Biochemist: The target is a phosphoglycolate phosphatase from Pseudomonadota, with this sequence: MLNIAEYKTIVFDCDGVVLDSNVVKTEAYFRTAKRLGVTDAQAQALVDYHVRLGGISRYHKFDWYLREVLKQPVTKEAIQVWLDTFAGELEEGLMACAMADGLEALKAKTPDAPWMILSGGDQQEIRDLFHKRTLPSGEVLANLFAGGLFGSPDNKDEVLAREKASGHLRLPALFLGDSKYDHEAATNAGLDFVFLSDWTEVADWKAYCEENNIQVLPAIASLLNVK

The starting binder is this nanobody: QVQLVESGGGLVQPRGSLRLSCAASGFTISSSVMSWYRQAPGKEREMVSTIIVLNGNTNYSDSVKGRFTISRDNAKNTVYLHMNSLKPEDTAVYYCNAIRGGKKPWGQGTQVTVSS

Folding the sequences together gives this model.
């Protein structure tokens, strides 16, 4: 049923799809909180919120954390301290984490389809990271994504609607994701969707995908075996 | 060009004191989170102390609480680590680190050796 060569645009989530970075972010949330002087229990509360609210930006999570857990004033300056510290804690892990196998081979099978990244993560951070990370060939990772690298503060629905309206995203299009929000955003925008299961943090993904008739593959490399 | 330069390391006797300095250039520390880390031979780098420069809030690892004090001098663009009651297990290379704008620059480190 899936024919990867028929799509005119392919959209990728980053965390859990292109990069094995979900754990990197979980660990960075914990280290950030500890560095800024909270208890282990308070640091775990931030991690738990992050895991529960996949796809929600770090800006919202820190706003909530300061207001509801730490009971501190929520000012732009206070949030900025947390944002900066978190970005710093992420840097080494994002550079070191595993990259999905088969990206270059898949690109060769989709020569006429621009690829896009659509992430809940920080847009500038993703752009910087993709210009630093290299593929097995030595090419810069960003070179695979001629359709653009998008992230917060824009949400996924806004980006999909905008890029469709401009003609940069052309149907039929495929969204490769690892979350319920990815599926919802793809559905709302009229994209086909494949759930990638190897790196997902969605505990009930099997039931969710079965209930919604979602095609599941383990990873990006699995698309190389699809006709 | 962002740079952190540590100084003040050296050889000291047990129960002695030492003051480390971390001079920053290429940015002002006033909006940064500044930290001291240390790495002993064969061990992972560990956090020693952190200061949120904007408000002066400090944090210390359990192994140094009550013995070490982190401070800043915004006019000199410098962070200090005053180390008291030094023990042989404090022997390490001490690194300064800054967080500013999502960047995490490191200094080159200064050796502290506490003789046994």
């Amino acid at each position: 049923m899936l024919n990867i060569a028929e799509y005119k645009t392919i959209v990728f989530d980053c965390d859990g799809v292109v990069l094995d970075s979900n754990v990197v972010k979980t660990e960075a949330y914990f280290r950030t909180a500890k560095r800024l002087g909270v208890t282990d229990a308070q640091a775990q509360a931030l991690v738990d919120y992050h895991v529960r609210l996949g796809g929600i930006s770090r800006y919202h999570k820190f706003d909530w954390y300061l207001r509801e857990v730490l009971k501190q004033p929520v000012t732009k300056e206070a949030i900025q301290v947390w944002l900066d510290t978190f970005a710093g804690e992420l840097e080494e892990g994002l550079m070191a984490c595993a990259m999905a196998d088969g990206l270059e081979a898949l690109k060769a099978k989709t020569p006429d389809a621009p690829w896009m990244i659509l992430s809940g993560g920080d847009q500038q951070e993703i752009r910087d990271l993709f210009h630093k990370r290299t593929l097995p060939s030595g090419e810069v990772l960003a070179n695979l994504f001629a359709g653009g690298l998008f992230g917060s503060p824009d949400n996924k629905d806004e980006v999909l609607a905008r890029e469709k309206a401009s003609g940069h995203l052309r149907l039929p299009a495929l969204f490769l994701g690892d979350s319920k929000y990815d599926h919802e955003a793809a559905t709302n925008a009229g994209l086909d969707f494949v759930f990638l299961s190897d790196w997902t943090e969605v505990a009930d993904w099997k039931a969710y995908c079965e209930e919604n008739n979602i095609q599941v593959l383990p990873a990006i490399a699995s698309l190389l075996n699809v006709k | 060009q962002v740079q952190l330069v540590e100084s003040g390391g050296g050889l000291v006797q047990p129960r002695g004191s030492l003051r480390l300095s971390c001079a920053a250039s290429g940015f002002t520390i006033s909006s940064s989170v500044m930290s001291w880390y240390r790495q002993a031979p064969g061990k992972e780098r560990e956090m020693v102390s952190t200061i949120i420069v904007l408000n002066g809030n400090t944090n210390y690892s359990d192994s140094v609480k009550g013995r070490f004090t982190i401070s800043r001098d915004n006019a000199k663009n410098t962070v200090y680590l005053h180390m008291n009651s030094l023990k042989p297990e404090d022997t390490a290379v001490y690194y300064c680190n800054a967080i500013r704008g999502g960047k995490k620059p490191w200094g080159q480190g200064t050796q502290v050796t506490v003789s046994s």

Where does it sit?

Structural biologist: On a mostly helical patch, from target Arg31 to Gly37 and from Glu77 to Glu92. Numbering is sequential along each chain, not by an antibody scheme. All structures and binding outcomes here are computed, not measured.

Biochemist: The first trial is L54S, in CDR2, where Leu54 grazes target Glu77. Is the variant a worse binder than the starting design?

Structural biologist: No, it is predicted to be better, and becomes the template, the best design so far. Ser54 has no stable contact, while binder Ile99 gains packing against target Thr85. The contacts offer no clear explanation.

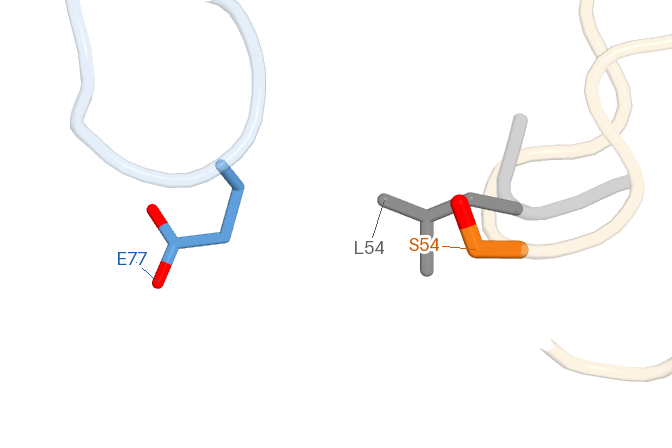
L54S near target Glu77, with the old side chain gray, the new one orange and target residues blue. Dashes in these pictures mark polar contacts in a single prediction; only those that persist from model to model count as bonds in the text.

Biochemist: Next is V33I+I52A+V53T. In CDR1, Val33 brushes target Arg35, Leu36, Val81 and Thr85. In CDR2, Ile52 rests against target Leu36 and Val81, and Val53 has no lasting contact. How does the variant compare with the template?

Structural biologist: It is predicted to bind far worse, with no reliable placement on the target. Lost hydrophobic packing may contribute, but this trial cannot separate the substitutions.

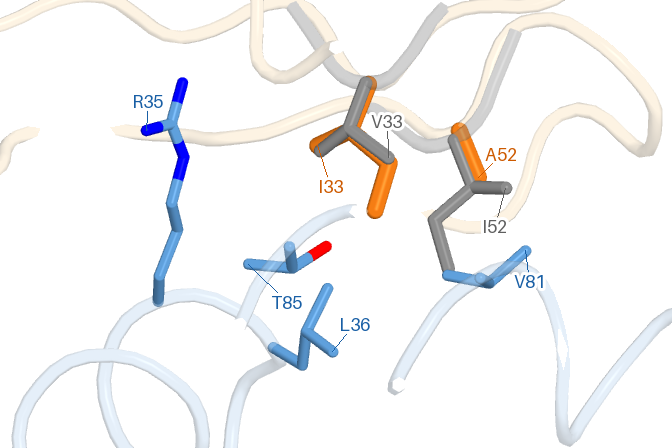
V33I+I52A laid onto the earlier pose, with target Arg35, Leu36, Val81 and Thr85.

Biochemist: After I52A alone, shortening that side chain beside target Leu36 and Val81, is binding tighter or weaker?

Structural biologist: Far weaker, the prediction suggests, with no convincing pose. In this template, a methyl group probably covers too little of that hydrophobic pair.

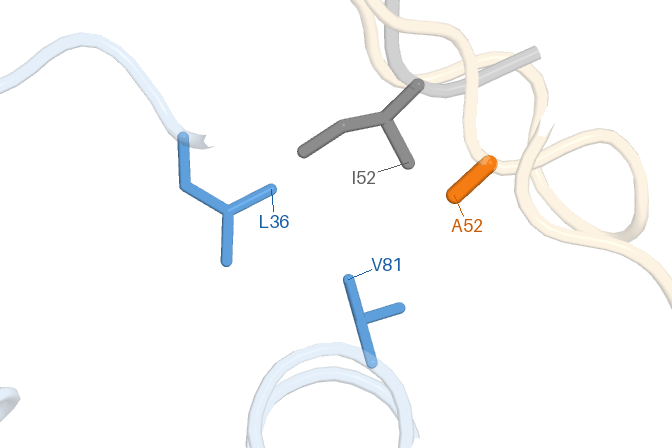
I52A with target Leu36 and Val81.

Biochemist: Gly102, in CDR3, lightly touches target Ala87, Gly88 and Glu91. Can G102N out-bind the template?

Structural biologist: No, it is predicted to fall far short, and its placement is uncertain. Asparagine may crowd the helix or disturb a turn that suits glycine.

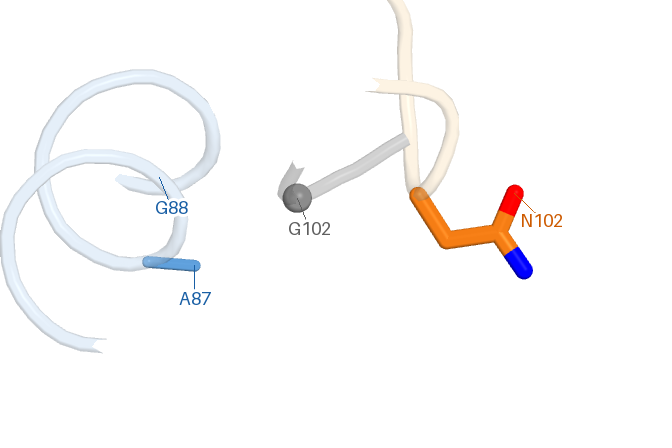
G102N with target Ala87 and Gly88.

Biochemist: Ile99, also in CDR3, lies against target Arg35, Asp84, Thr85 and Gly88. Is I99G harmful or helpful?

Structural biologist: Very harmful in the model, leaving no dependable pose. Glycine removes the side chain that presumably fills the space over target Gly88, and may loosen the loop.

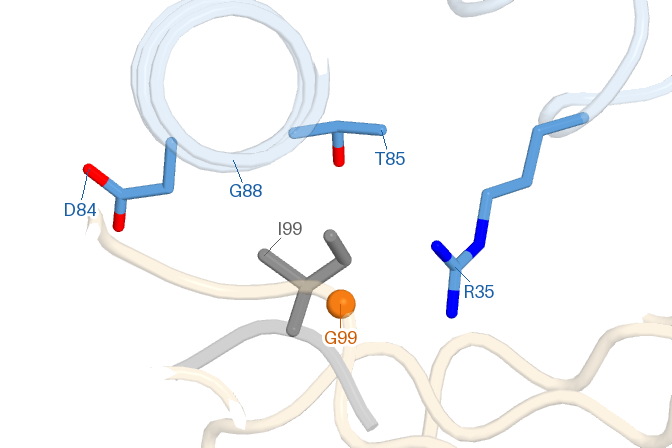
I99G with target Arg35, Asp84, Thr85 and Gly88.

Biochemist: Binder Ser35, in CDR1, hydrogen-bonds to target Arg35. How should S35I rank against the template?

Structural biologist: Far below it in predicted binding, with no well-defined complex. Isoleucine lacks the hydroxyl and probably crowds the arginine.

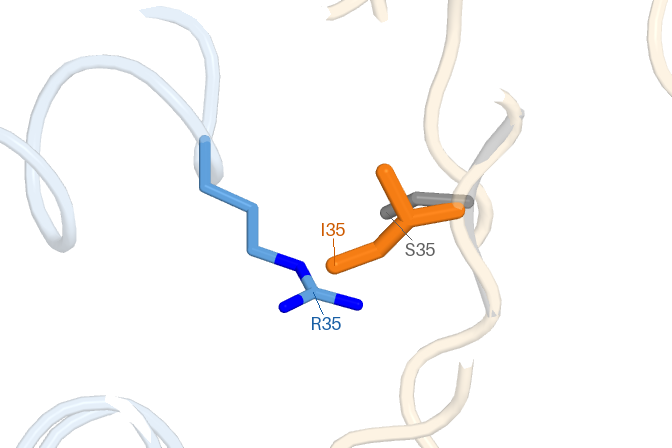
S35I laid onto the earlier pose, with target Arg35.

Biochemist: Ile29, in CDR1, makes no consistent target contact. Is I29V worse than the template?

Structural biologist: No, it is predicted to be about equivalent, so the template stays. Val29 makes none either, which likely explains why losing one carbon matters little.

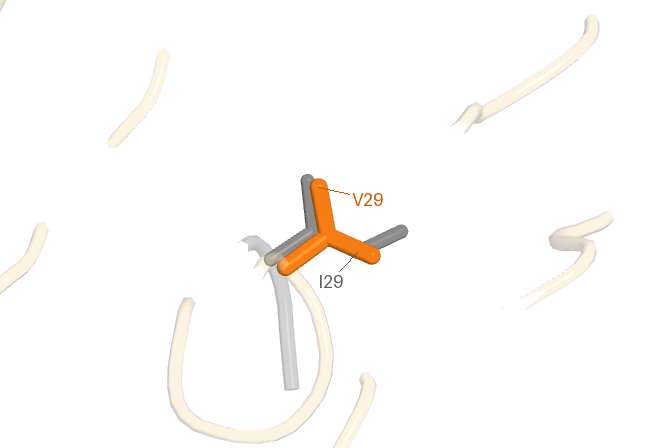
I29V, with no target residue close enough to draw.

Biochemist: Now V33I+I52A+R100V. Binder Val33 skims the site, Ile52 lies on target Leu36 and Val81, and CDR3's Arg100 has no stable contact. How does this compare?

Structural biologist: It is predicted to bind better, and becomes the template. Ile33 packs against target Asp84 and Thr85, Ala52 still reaches Val81, and Val100 has no lasting contact. Binder Met47 now meets target Arg35, while binder Asn59 moves from target Arg35 and Gly37 to Leu36.

So I52A, very costly alone or with V33I+V53T, is accommodated here, perhaps because the interface settles differently. R100V is never tried alone, so the credit belongs to the combination.

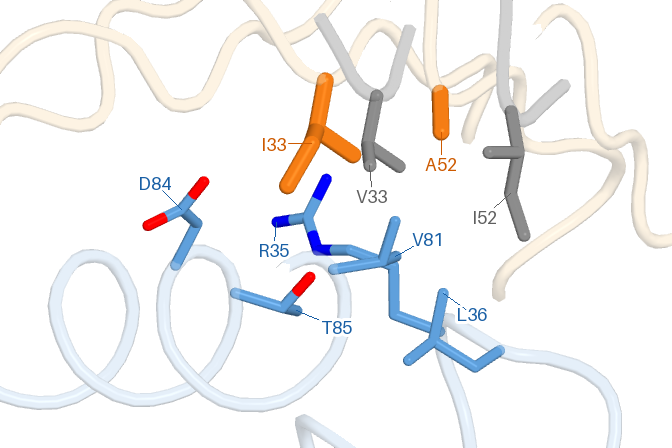
V33I+I52A with target Arg35, Leu36, Val81, Asp84 and Thr85.

Biochemist: Thr50, in CDR2, leans on target Arg35 and hydrogen-bonds to its backbone. After T50V, does the nanobody bind more or less avidly?

Structural biologist: Much less, by prediction, and no credible pose emerges. Valine has nearly threonine's shape, so the missing hydroxyl is the likely cause.

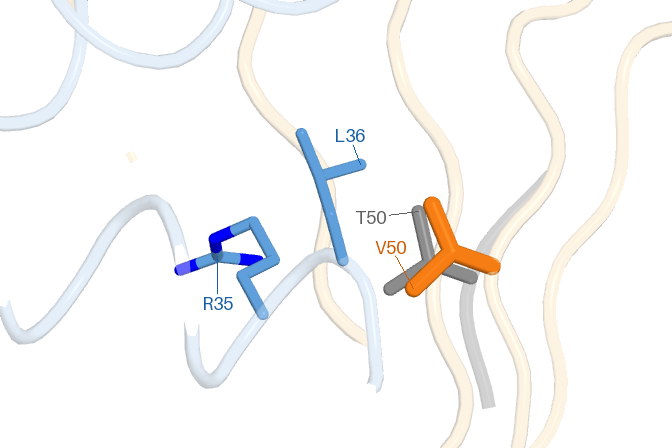
T50V with target Arg35 and Leu36.

Biochemist: Lys104, in CDR3, forms a salt bridge with target Glu89, close to the target's positive Arg31 and Arg35. Can K104R beat the template?

Structural biologist: No, its computed binding falls far short, without a trustworthy placement. The charge is conserved, so perhaps the broader guanidinium group fits poorly beside those arginines.

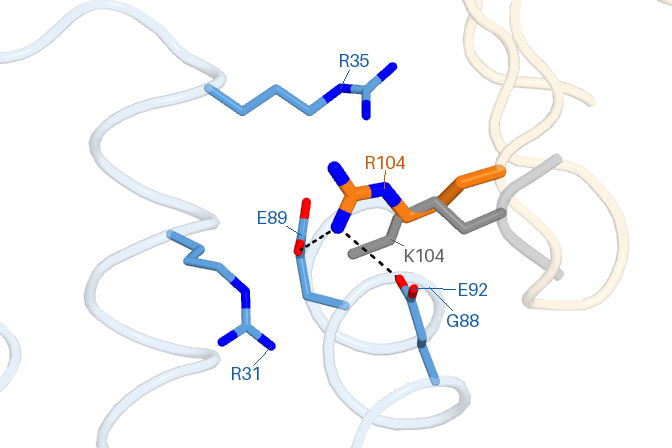
K104R with target Arg31, Arg35, Gly88, Glu89 and Glu92.

Biochemist: Asn57, in CDR2, has no regular partner on the target. Does N57I hurt or help?

Structural biologist: It helps in the prediction, and joins the template. Ile57 packs against target Glu77 and Val81, plausibly extending the hydrophobic contact. Binder Asn55 gains a hydrogen bond to the target's Glu77 backbone, and binder Met47 and Thr50 reach target Gly37 and Leu36, respectively. In exchange, binder Ile33 loses its packing and binder Tyr37 its hydrogen bond to target Arg35.

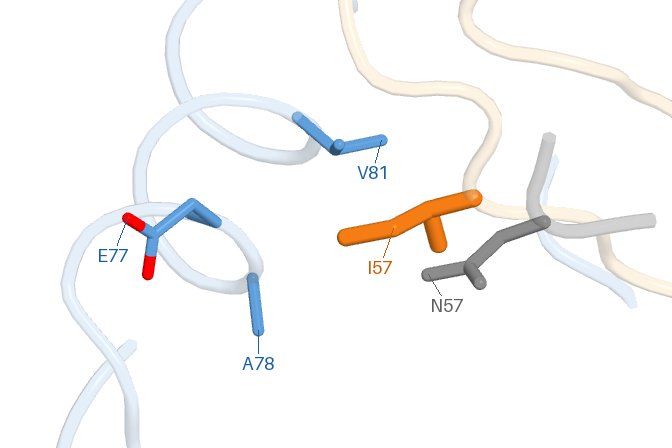
N57I with target Glu77, Ala78 and Val81.

Biochemist: Binder Ile99 now rests on target Arg35, Thr85, Gly88 and Glu89. Where does I99R rank?

Structural biologist: Far below the template in the model, with no settled pose. Despite the nearby glutamate, a long cation probably replaces compact packing poorly, and target Arg35 may repel it.

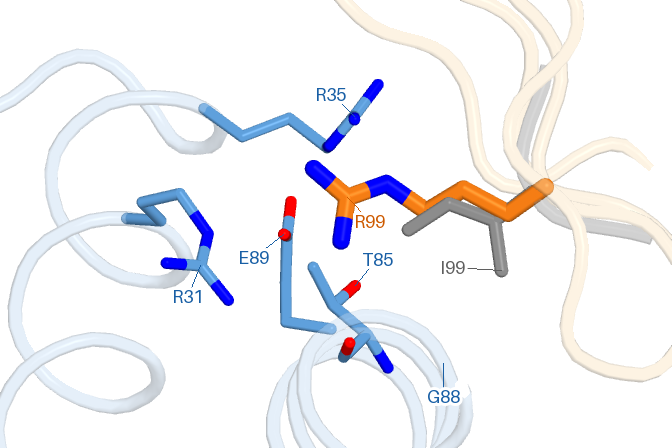
I99R laid onto the earlier pose, with target Arg31, Arg35, Thr85, Gly88 and Glu89.

Biochemist: S35K replaces the binder serine that hydrogen-bonds to target Arg35. Is it worse than the template?

Structural biologist: Yes, far worse by prediction, and it cannot be placed reliably. Lysine brings like charge to the arginine and, like isoleucine, probably overfills a space suited to a small hydroxyl.

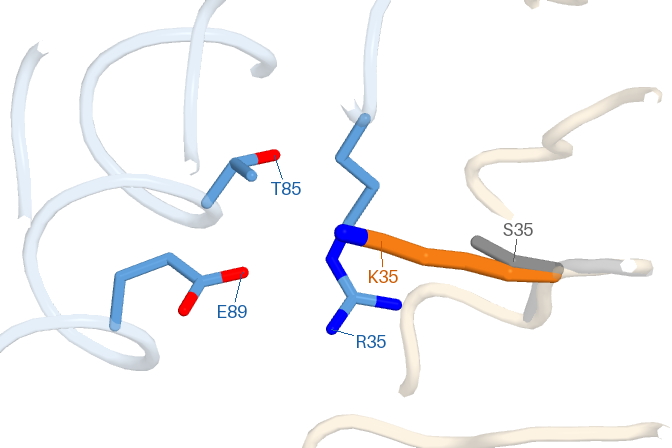
S35K laid onto the earlier pose, with target Arg35, Thr85 and Glu89.

Biochemist: Binder Thr50 and CDR3's Asn97 both hydrogen-bond to target Arg35, while binder Lys104 pairs with target Glu89. Following T50W+N97Q+K104H, how does binding compare?

Structural biologist: It is expected to be far worse, with no clear pose. Added bulk around the arginine and a weakened salt bridge could both matter, but no single substitution can be blamed.

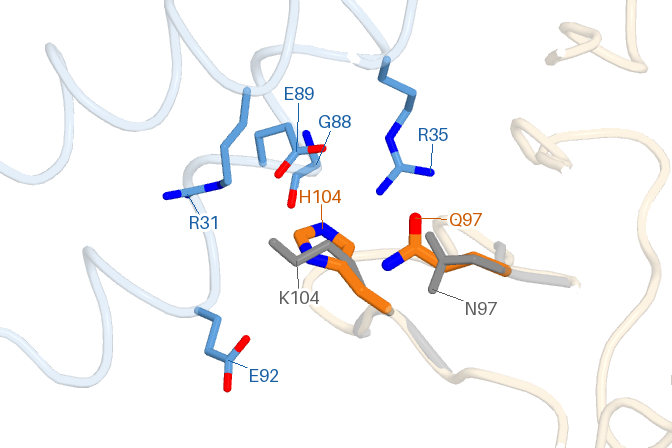
N97Q+K104H laid onto the earlier pose, with target Arg31, Arg35, Gly88, Glu89 and Glu92.

Biochemist: Binder Ile57 sits against target Glu77 and Val81. After I57R, is binding stronger or weaker?

Structural biologist: Weaker, as modelled. Arg57 lies against target Ala78 instead, with no salt bridge to Glu77. Binder Asn59 gains a hydrogen bond to the target's Leu36 backbone, while binder Thr50 loses its packing there. Giving up the hydrophobic contact with target Val81 is a plausible cost.

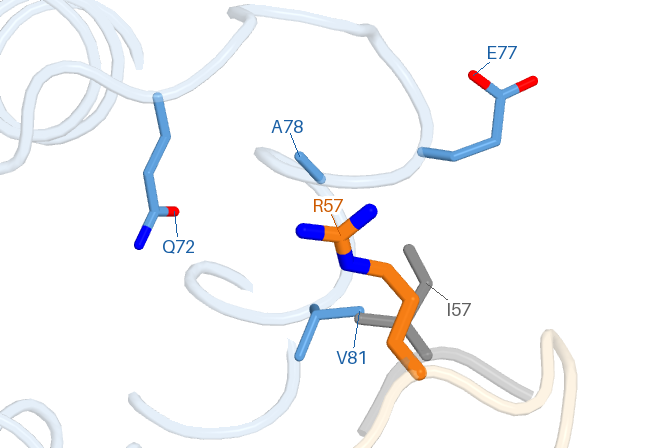
I57R with target Gln72, Glu77, Ala78 and Val81.

Biochemist: I99Q replaces the binder isoleucine over target Arg35, Thr85, Gly88 and Glu89. Can it out-bind the template?

Structural biologist: No, it is predicted to fall far short, with no convincing complex. Taken with glycine and arginine, glutamine suggests that this position needs nonpolar bulk.

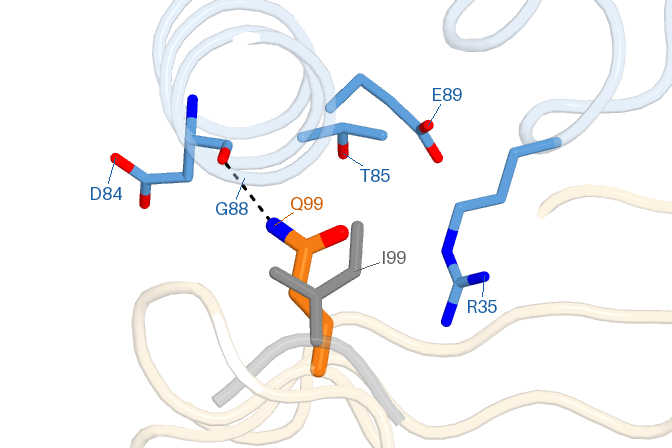
I99Q with target Arg35, Asp84, Thr85, Gly88 and Glu89.

Biochemist: The backbone of binder Gly102 now hydrogen-bonds to target Glu91. Is G102Y harmful or helpful?

Structural biologist: Harmful, according to the prediction. Tyr102 packs against Glu91 in place of that bond, although binder Asn59 gains one to the target's Leu36 backbone. As with asparagine, a side chain may hinder the loop's close approach.

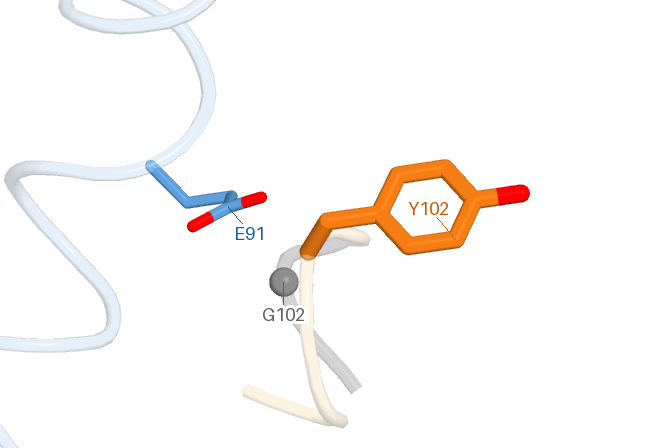
G102Y with target Glu91.

Biochemist: Which design is best overall?

Structural biologist: The one carrying V33I+I52A+L54S+N57I+R100V. It is predicted to bind far better than the start, with a confidently modelled interface. Its sequence is: QVQLVESGGGLVQPRGSLRLSCAASGFTISSSIMSWYRQAPGKEREMVSTIAVSNGITNYSDSVKGRFTISRDNAKNTVYLHMNSLKPEDTAVYYCNAIVGGKKPWGQGTQVTVSS

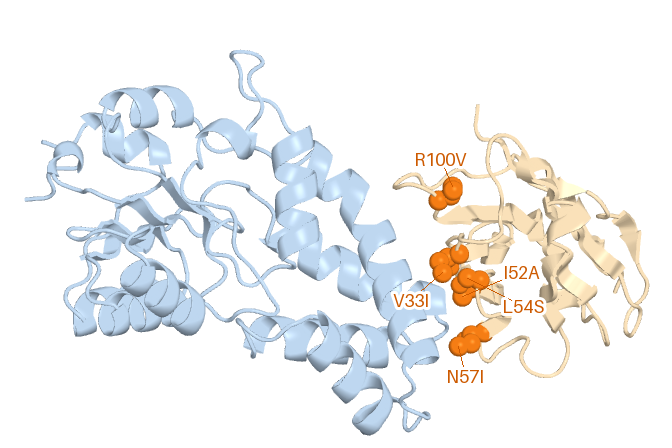
The final complex, with the target pale blue, the binder pale orange and side chains that differ from the start as orange spheres.

Biochemist: What does this target want from a binder?

Structural biologist: The predictions favor small polar partners around target Arg35: hydroxyls at binder Ser35 and Thr50, and probably the amide of Asn97, which is never varied alone. They favor branched hydrophobic side chains at binder Ile99, over target Thr85 and Gly88, and at binder Ile57, against target Val81. They also favor keeping binder Gly102 beside target Glu91, and binder Lys104 paired with target Glu89.

On the binder, they argue against bulk at 35, losing the hydroxyl at 50, glycine or polar residues at 99, larger residues at 102, and arginine at 57 or 104. Shrinking Ile52 is disfavored on its own, and alanine there appears in a better design only alongside V33I+R100V.